# Building a minibinder against ribosomal protein bS20, one mutation at a time

The target is the small ribosomal subunit protein bS20 from Bacteria candidate phyla.

Target sequence: MPLLKSAKKALRQSVRRRTRNLTRKKAVRDVRIEIRKLVSQGKKKEAEALLPKAYKAFDKAAKRGVIKQNTAARLKSRLTKSLRTTK

Starting binder, a 67-residue minibinder: SEEEEEEEERAQTIKDIKPVTYYIIFLIDYIEDAKADGASEEEIEELEEDLRQAIAALIMYLIELAQ

Every structure and every effect on binding described here is computed, read from a structure prediction model's own scoring of the interface, and none has been measured.

## 1. Tyr23 to Thr

The first candidate changes Tyr23, in the binder's first helix, to Thr. The model's output for this mutation is impaired binding to the target, by a plain margin. In the starting design, Tyr23 packs against the target's Val15 and Arg18. Thr23 instead hydrogen-bonds to the target's Thr19 and rests on Leu22, while the whole binder shifts and contacts from the binder's Glu9 and Tyr30 drop away. A likely reason is that Thr is much smaller than Tyr and has no aromatic ring to cover this patch. The starting design remains the current lead.

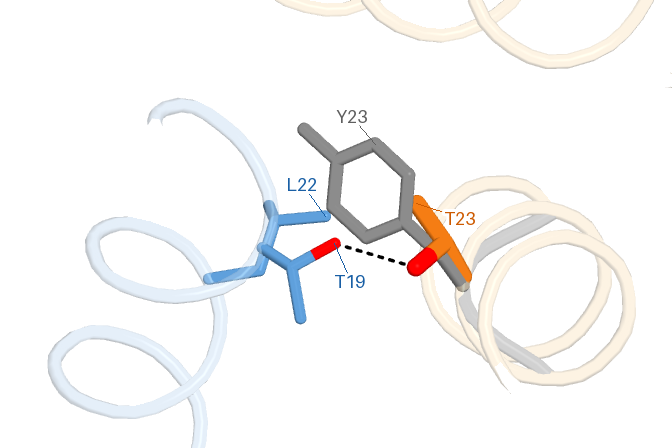
Tyr23 to Thr, with the old side chain in gray, the new one in orange and the target's Thr19 and Leu22 in blue; the old binder is laid onto the new pose. These views use one predicted model apiece and draw its polar contacts as dashes; the text counts only contacts that most of the models share.

## 2. Tyr23 to Trp

The same position now receives Trp. Tyr23 to Trp in the binder is predicted to leave binding to the target about as it is. Trp23 keeps the packing on the target's Val15 and Arg18 and also reaches Thr19 and Leu22. The wider contact brings no predicted gain, but the result fits the idea that an aromatic side chain suits this spot. The mutation is not carried forward, and Tyr23 stays.

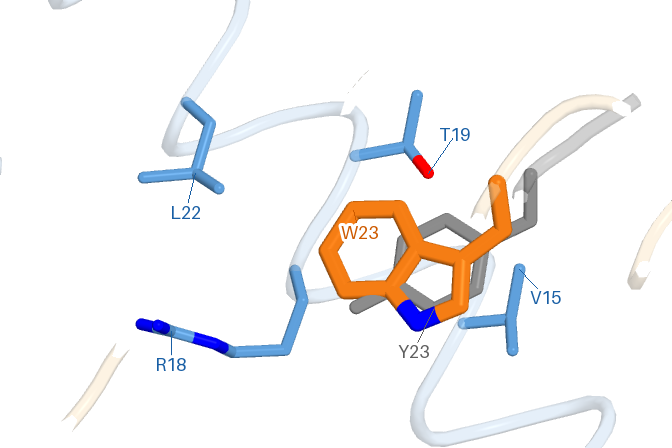
Tyr23 to Trp, shown with the target's Val15, Arg18, Thr19 and Leu22.

## 3. Asp50 to Thr

Asp50 sits in the binder's second helix. The variant with Asp50 changed to Thr behaves, in the model, as a binder roughly equivalent to the current lead. Asp50 forms a salt bridge with the target's Arg18, whereas Thr50 makes only slight contact with that residue. Elsewhere, the binder's Leu27 now packs on the target's Leu22 and its Tyr61 on Leu11, while Asp37 loses Arg29 and Leu47 loses Leu22. Since an attraction between opposite charges disappears at little predicted cost, this salt bridge probably contributes little overall. The current lead is unchanged.

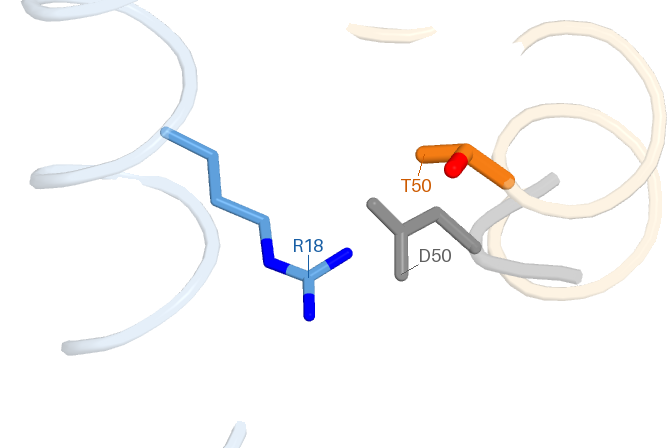
Asp50 to Thr, shown with the target's Arg18.

## 4. Tyr61 to Asp

Tyr61 lies further along the second helix. Bearing the Tyr61 to Asp substitution, the binder is predicted to bind the target far less strongly. Tyr61 packs on the target's Leu3 and Lys8. Asp61 forms a salt bridge with the target's Arg12 instead, and the model places the binder in a different pose. The new charge pairing looks favorable in isolation, yet a short, charged side chain probably cannot replace a large one that covers the nonpolar Leu3. The candidate is dropped.

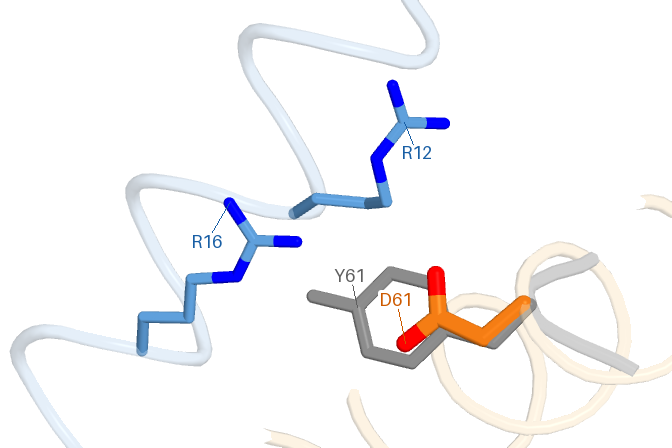
Tyr61 to Asp, shown with the target's Arg12 and Arg16; the old binder is laid onto the new pose.

## 5. Tyr61 to Met

Here Tyr61 becomes Met. The Tyr61 to Met variant is computed to engage the target about as strongly as the current lead does. Met61 only grazes the target's Leu3 and no longer packs on Lys8, so the contacts at this position are thinner than Tyr's. Met is still long and nonpolar, which may be why it is tolerated where Asp is not. Tyr61 is retained.

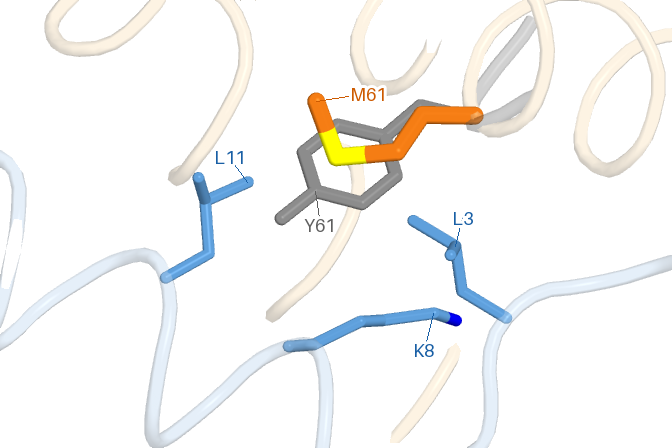
Tyr61 to Met, shown with the target's Leu3, Lys8 and Leu11.

## 6. Asp37 to Glu

Asp37 sits near the end of the first helix. On this prediction, changing Asp37 to Glu would make binding no different, or nearly so. Asp37 packs on the target's Arg29 and Ile33. Glu37 keeps both contacts and, with its longer side chain, adds a salt bridge with the target's Arg36. The contacts do not explain why this extra pairing brings no predicted benefit. Asp37 stays in the current lead.

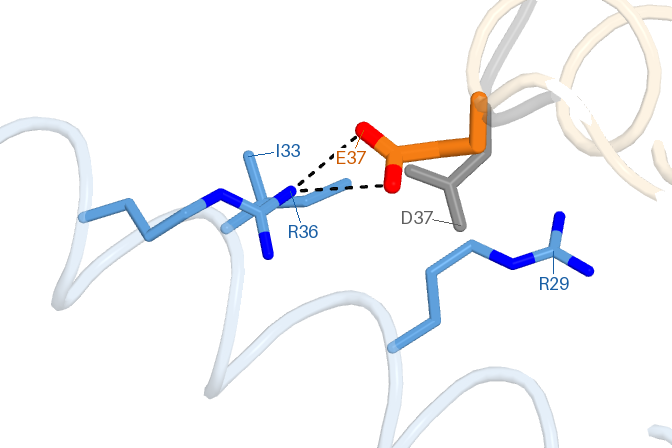
Asp37 to Glu, shown with the target's Arg29, Ile33 and Arg36.

## 7. Tyr23 to Lys

Position 23 returns, this time with Lys. The model's output for Tyr23 to Lys is severely impaired binding to the target. Lys23 hydrogen-bonds to the backbone of the target's Val15 and to Thr19, and it packs on Leu22. The binder also shifts: its Glu9 trades Lys5 and a salt bridge with Lys8 for packing on Lys8 and a salt bridge with Arg12, and its Thr13 switches its hydrogen bond from Lys8 to Arg12. New polar contacts evidently do not compensate in the model, and the lost aromatic ring is a plausible common factor with Thr23. The candidate is set aside.

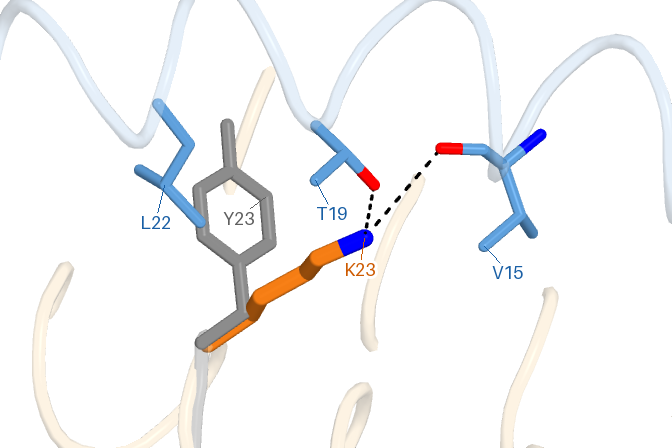
Tyr23 to Lys, shown with the target's Val15, Thr19 and Leu22; the old binder is laid onto the new pose.

## 8. Asp50 to Ser

Asp50 is now replaced by Ser. In the second helix of the binder, Asp50 to Ser is predicted to strengthen binding to the target, by a plain margin. As with Thr50, the salt bridge with the target's Arg18 is lost and only a slight touch remains. Around it, the binder's Glu43 gains a salt bridge with the target's Arg29, Ala57 packs on Leu11 and Leu27 packs on Leu22. In exchange, Tyr23 loses Val15, Leu47 loses Leu22 and Met60 loses Met1. These rearrangements may account for the gain, but the contacts do not clearly show why Ser does better than the similar Thr. Ser50 is carried forward, giving a new current lead.

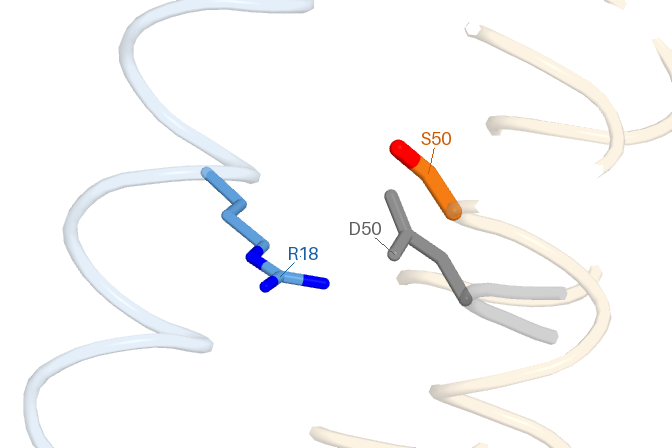
Asp50 to Ser, shown with the target's Arg18.

## 9. Phe26 to Leu

Phe26 lies in the middle of the first helix. The variant with Phe26 changed to Leu behaves, by the model's estimate, as a binder about equivalent to the current lead. Phe26 packs on the target's Leu22, Thr23 and Lys26. Leu26 keeps Leu22 and Lys26 but gives up Thr23, and the binder's Asp37 loses its contact with Ile33. Both side chains are nonpolar, which probably matters more here than having a ring. Phe26 stays.

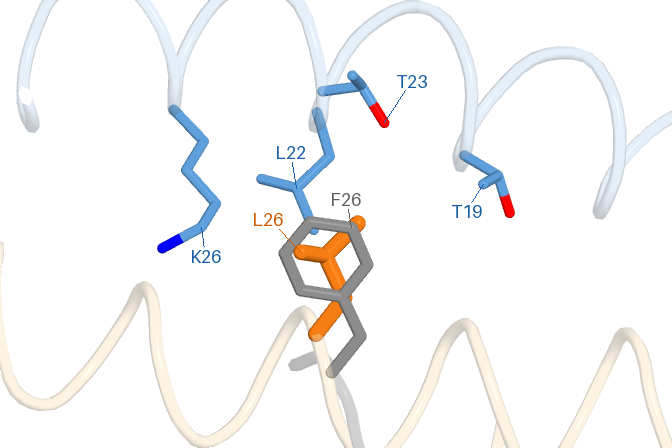
Phe26 to Leu, shown with the target's Thr19, Leu22, Thr23 and Lys26.

## 10. Gln12 to Asn

Gln12 sits early in the first helix. Bearing the Gln12 to Asn substitution, the binder is predicted to bind the target with practically unchanged strength. Gln12 packs on the target's Arg12, while the shorter Asn12 hardly reaches it. The modelled binding appears to depend little on this contact, perhaps because both side chains are polar and uncharged and offer Arg12 no strong attraction. The current lead keeps Gln12.

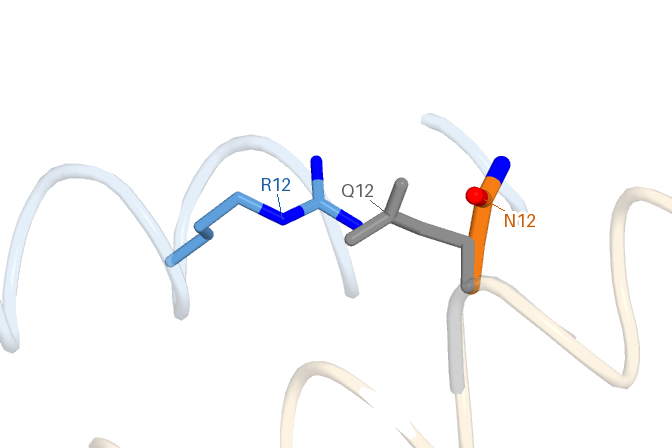
Gln12 to Asn, shown with the target's Arg12.

## 11. Tyr23 to Met

Met now takes the place of Tyr23. The Tyr23 to Met variant is computed to engage the target far less strongly than the current lead does. In the lead, Tyr23 packs on the target's Arg18, Thr19 and Leu22, and Met23 packs on the same three residues. The binder nonetheless shifts: its Glu9 loses Lys5, and its Thr13 exchanges a hydrogen bond to Lys8 for one to Arg12. Met is large and nonpolar but not aromatic, so the ring itself seems to be what this position needs. The mutation is not kept.

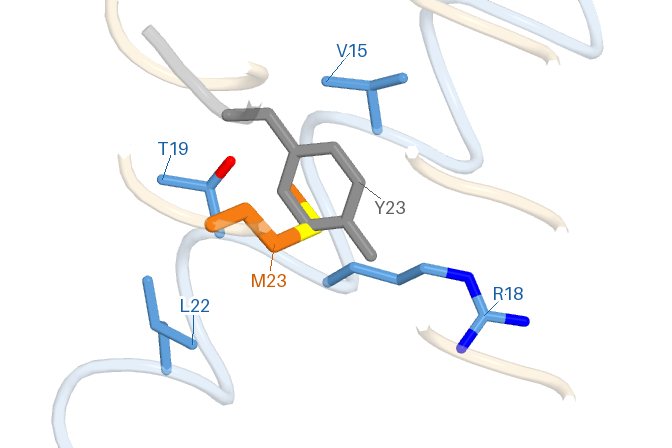
Tyr23 to Met, shown with the target's Val15, Arg18, Thr19 and Leu22.

## 12. Asp33 to Glu

Asp33 is in the second half of the first helix. On this prediction, changing Asp33 to Glu would make binding stronger, by a plain margin. Asp33 forms a salt bridge with the target's Lys26. Glu33 keeps it and also packs on the target's Arg29 and Ile33, while the neighboring Ala34 of the binder gains packing on Arg29. Both versions sit close to the target's Asp30, a like charge that the mutation does not relieve. The longer side chain probably helps by extending contact without giving up the negative charge. Glu33 joins Ser50 in the current lead.

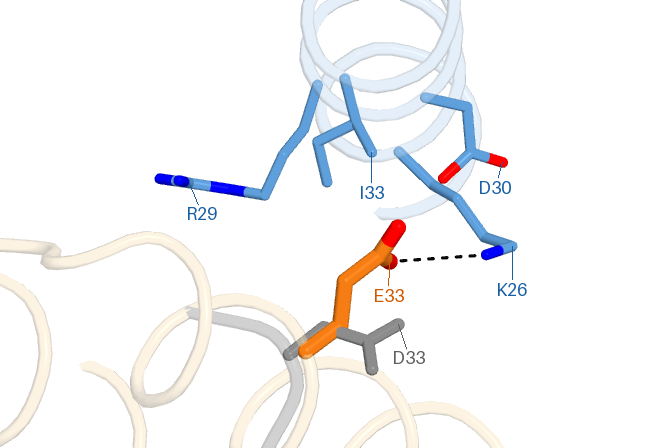
Asp33 to Glu, shown with the target's Lys26, Arg29, Asp30 and Ile33.

## 13. Tyr30 to His

Tyr30 sits one helical turn before position 33. The model's output for Tyr30 to His is severely impaired binding to the target. In the current lead, Tyr30 packs on the target's Leu22, Lys25, Lys26 and Arg29 and hydrogen-bonds to Arg29. With His30, the model cannot settle on a trustworthy placement for the binder, so there are no new contacts worth reading. His has a smaller, more polar ring, which may be too little to hold this broad contact together. Tyr30 remains.

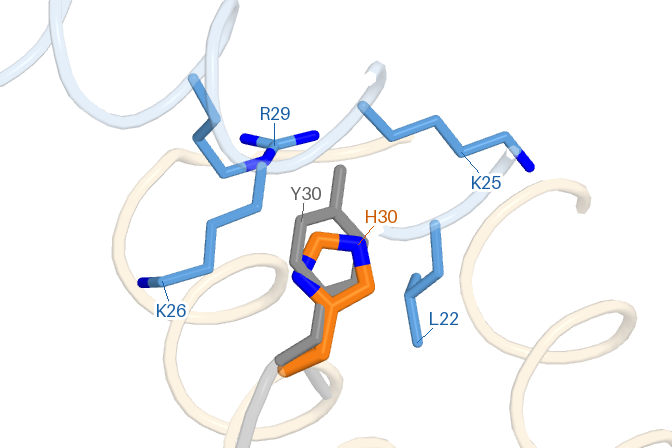
Tyr30 to His, shown with the target's Leu22, Lys25, Lys26 and Arg29; the variant is laid onto the earlier design's pose.

## 14. Ser50 to Trp

Ser50, carried forward earlier, is now changed to Trp. In the second helix of the binder, Ser50 to Trp is predicted to weaken binding to the target, by a plain margin. Ser50 barely meets the target's Arg18, whereas Trp50 packs on both Arg18 and Leu22. Nearby, the binder's Tyr23 gives up Thr19 and Leu22 for Val15 and a hydrogen bond to Arg18, and Phe26 loses Thr23. The bulk of Trp probably disturbs neighbors that were already well placed. Ser50 stays.

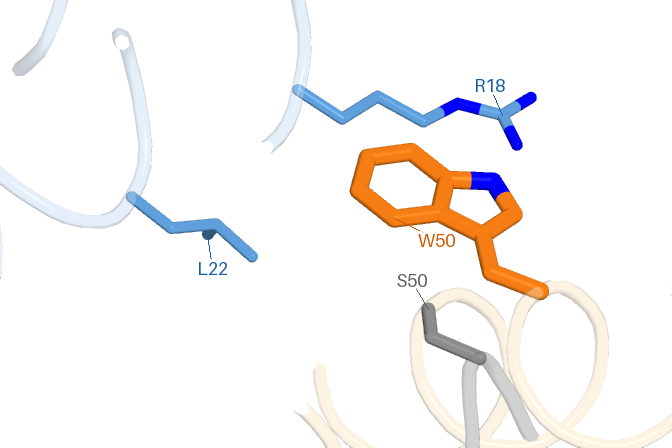
Ser50 to Trp, shown with the target's Arg18 and Leu22.

## 15. Glu33 to Ser

Glu33 is now replaced by Ser. The variant with Glu33 changed to Ser behaves, in the model, as a compromised binder, plainly weaker than the current lead. The salt bridge with the target's Lys26 and the packing on Ile33 disappear, leaving contact with Arg29 alone. The binder's Asp29 picks up a salt bridge with Lys26 and its Asp37 one with Arg32, but Tyr23 loses Leu22 and Gln53 loses its hydrogen bond to Arg18. Ser is short and uncharged, so it probably cannot do Glu's work beside these basic residues. Glu33 is kept.

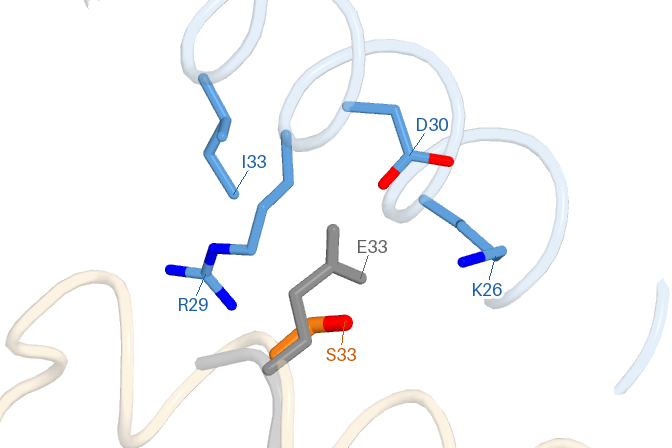
Glu33 to Ser, shown with the target's Lys26, Arg29, Asp30 and Ile33.

## 16. Tyr61 to Asn

Position 61 is tried once more, with Asn. Bearing the Tyr61 to Asn substitution, the binder is predicted to bind the target far less strongly. Tyr61 in the current lead packs on the target's Leu3, Lys8 and Leu11, and Asn61 holds none of these contacts reliably. Farther away, the binder's Glu33 loses Arg29 and Ile33, and Ala34 loses Arg29. Like Asp, Asn is short and polar, a poor match for a site lined by two Leu residues. Tyr61 stays.

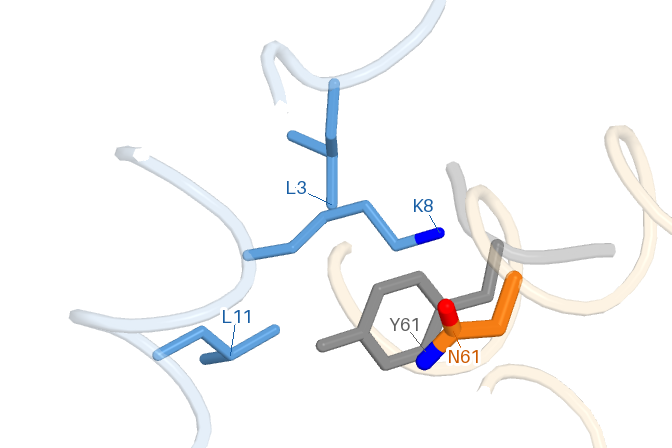
Tyr61 to Asn, shown with the target's Leu3, Lys8 and Leu11.

## 17. Phe26 to Tyr

Phe26 is now changed to Tyr. The Phe26 to Tyr variant is computed to engage the target less strongly than the current lead does, by a plain margin. Tyr26 packs on the same target residues as Phe26: Leu22, Thr23 and Lys26. The losses lie elsewhere, as the binder's Glu33 leaves Ile33 and both Ala34 and Asp37 leave Arg29. The added hydroxyl makes the side chain more polar, which may suit this spot less well than Phe or Leu. Phe26 remains.

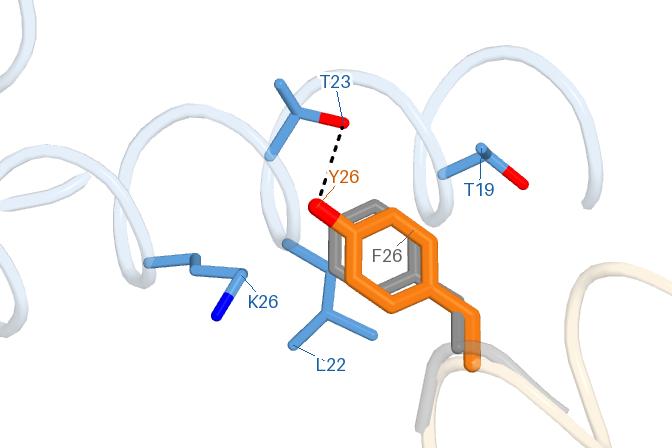
Phe26 to Tyr, shown with the target's Thr19, Leu22, Thr23 and Lys26.

## The final design

The overall best is the current lead with two mutations from the start, Asp50 to Ser and Asp33 to Glu. Its predicted binding is far better than the starting design's.

Final binder: SEEEEEEEERAQTIKDIKPVTYYIIFLIDYIEEAKADGASEEEIEELEESLRQAIAALIMYLIELAQ

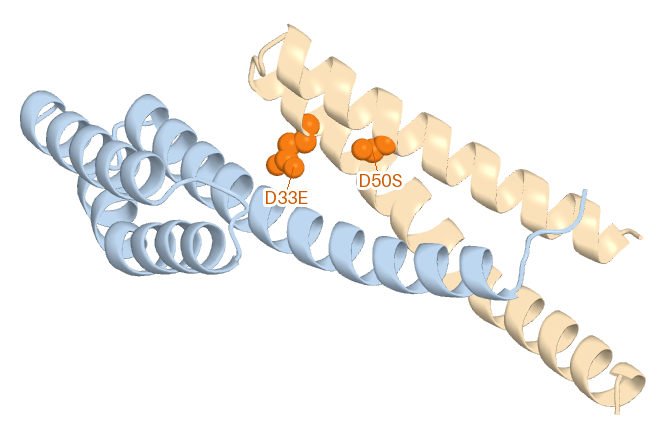
The whole final complex, with the target in pale blue, the binder in pale orange and the side chains that differ from the start as orange spheres.

## What this target wants from a binder

The modelled interface runs along a target helix rich in Lys and Arg, with nonpolar residues such as Leu11, Leu22 and Ile33 among them. The predictions favor a binder that covers the nonpolar spots and places negative charge beside the basic ones.

Position 23 calls for an aromatic side chain: Tyr and Trp perform alike, while Thr, Lys and Met all weaken predicted binding, even when they find contacts of their own. Position 30 also favors Tyr, though His is the only alternative tried. Position 61 wants a large, mostly nonpolar side chain. Tyr and Met serve, and the short, polar Asp and Asn are best avoided. Position 26 accepts Phe or Leu, but the more polar Tyr is predicted to cost binding.

Position 33 favors a long, acidic side chain that can pair with the target's Lys26 and still reach Arg29 and Ile33. Glu does better than Asp, and Ser does worse than Glu. Extra length is no general rule, since Glu at position 37 changes little.

Position 50 favors something small. Ser is predicted to beat Asp, Thr roughly matches Asp, and the bulky Trp is worse than Ser, although the contacts leave Ser's edge over Thr unexplained. Position 12 is forgiving, at least between Gln and Asn.

The binder's Glu9, Asp16 and Glu64 also form salt bridges with the target's basic residues. None of them was varied, so their importance is only suggested by the modelled contacts. The broader caution is that a new hydrogen bond, salt bridge or packing contact does not by itself predict a better binder.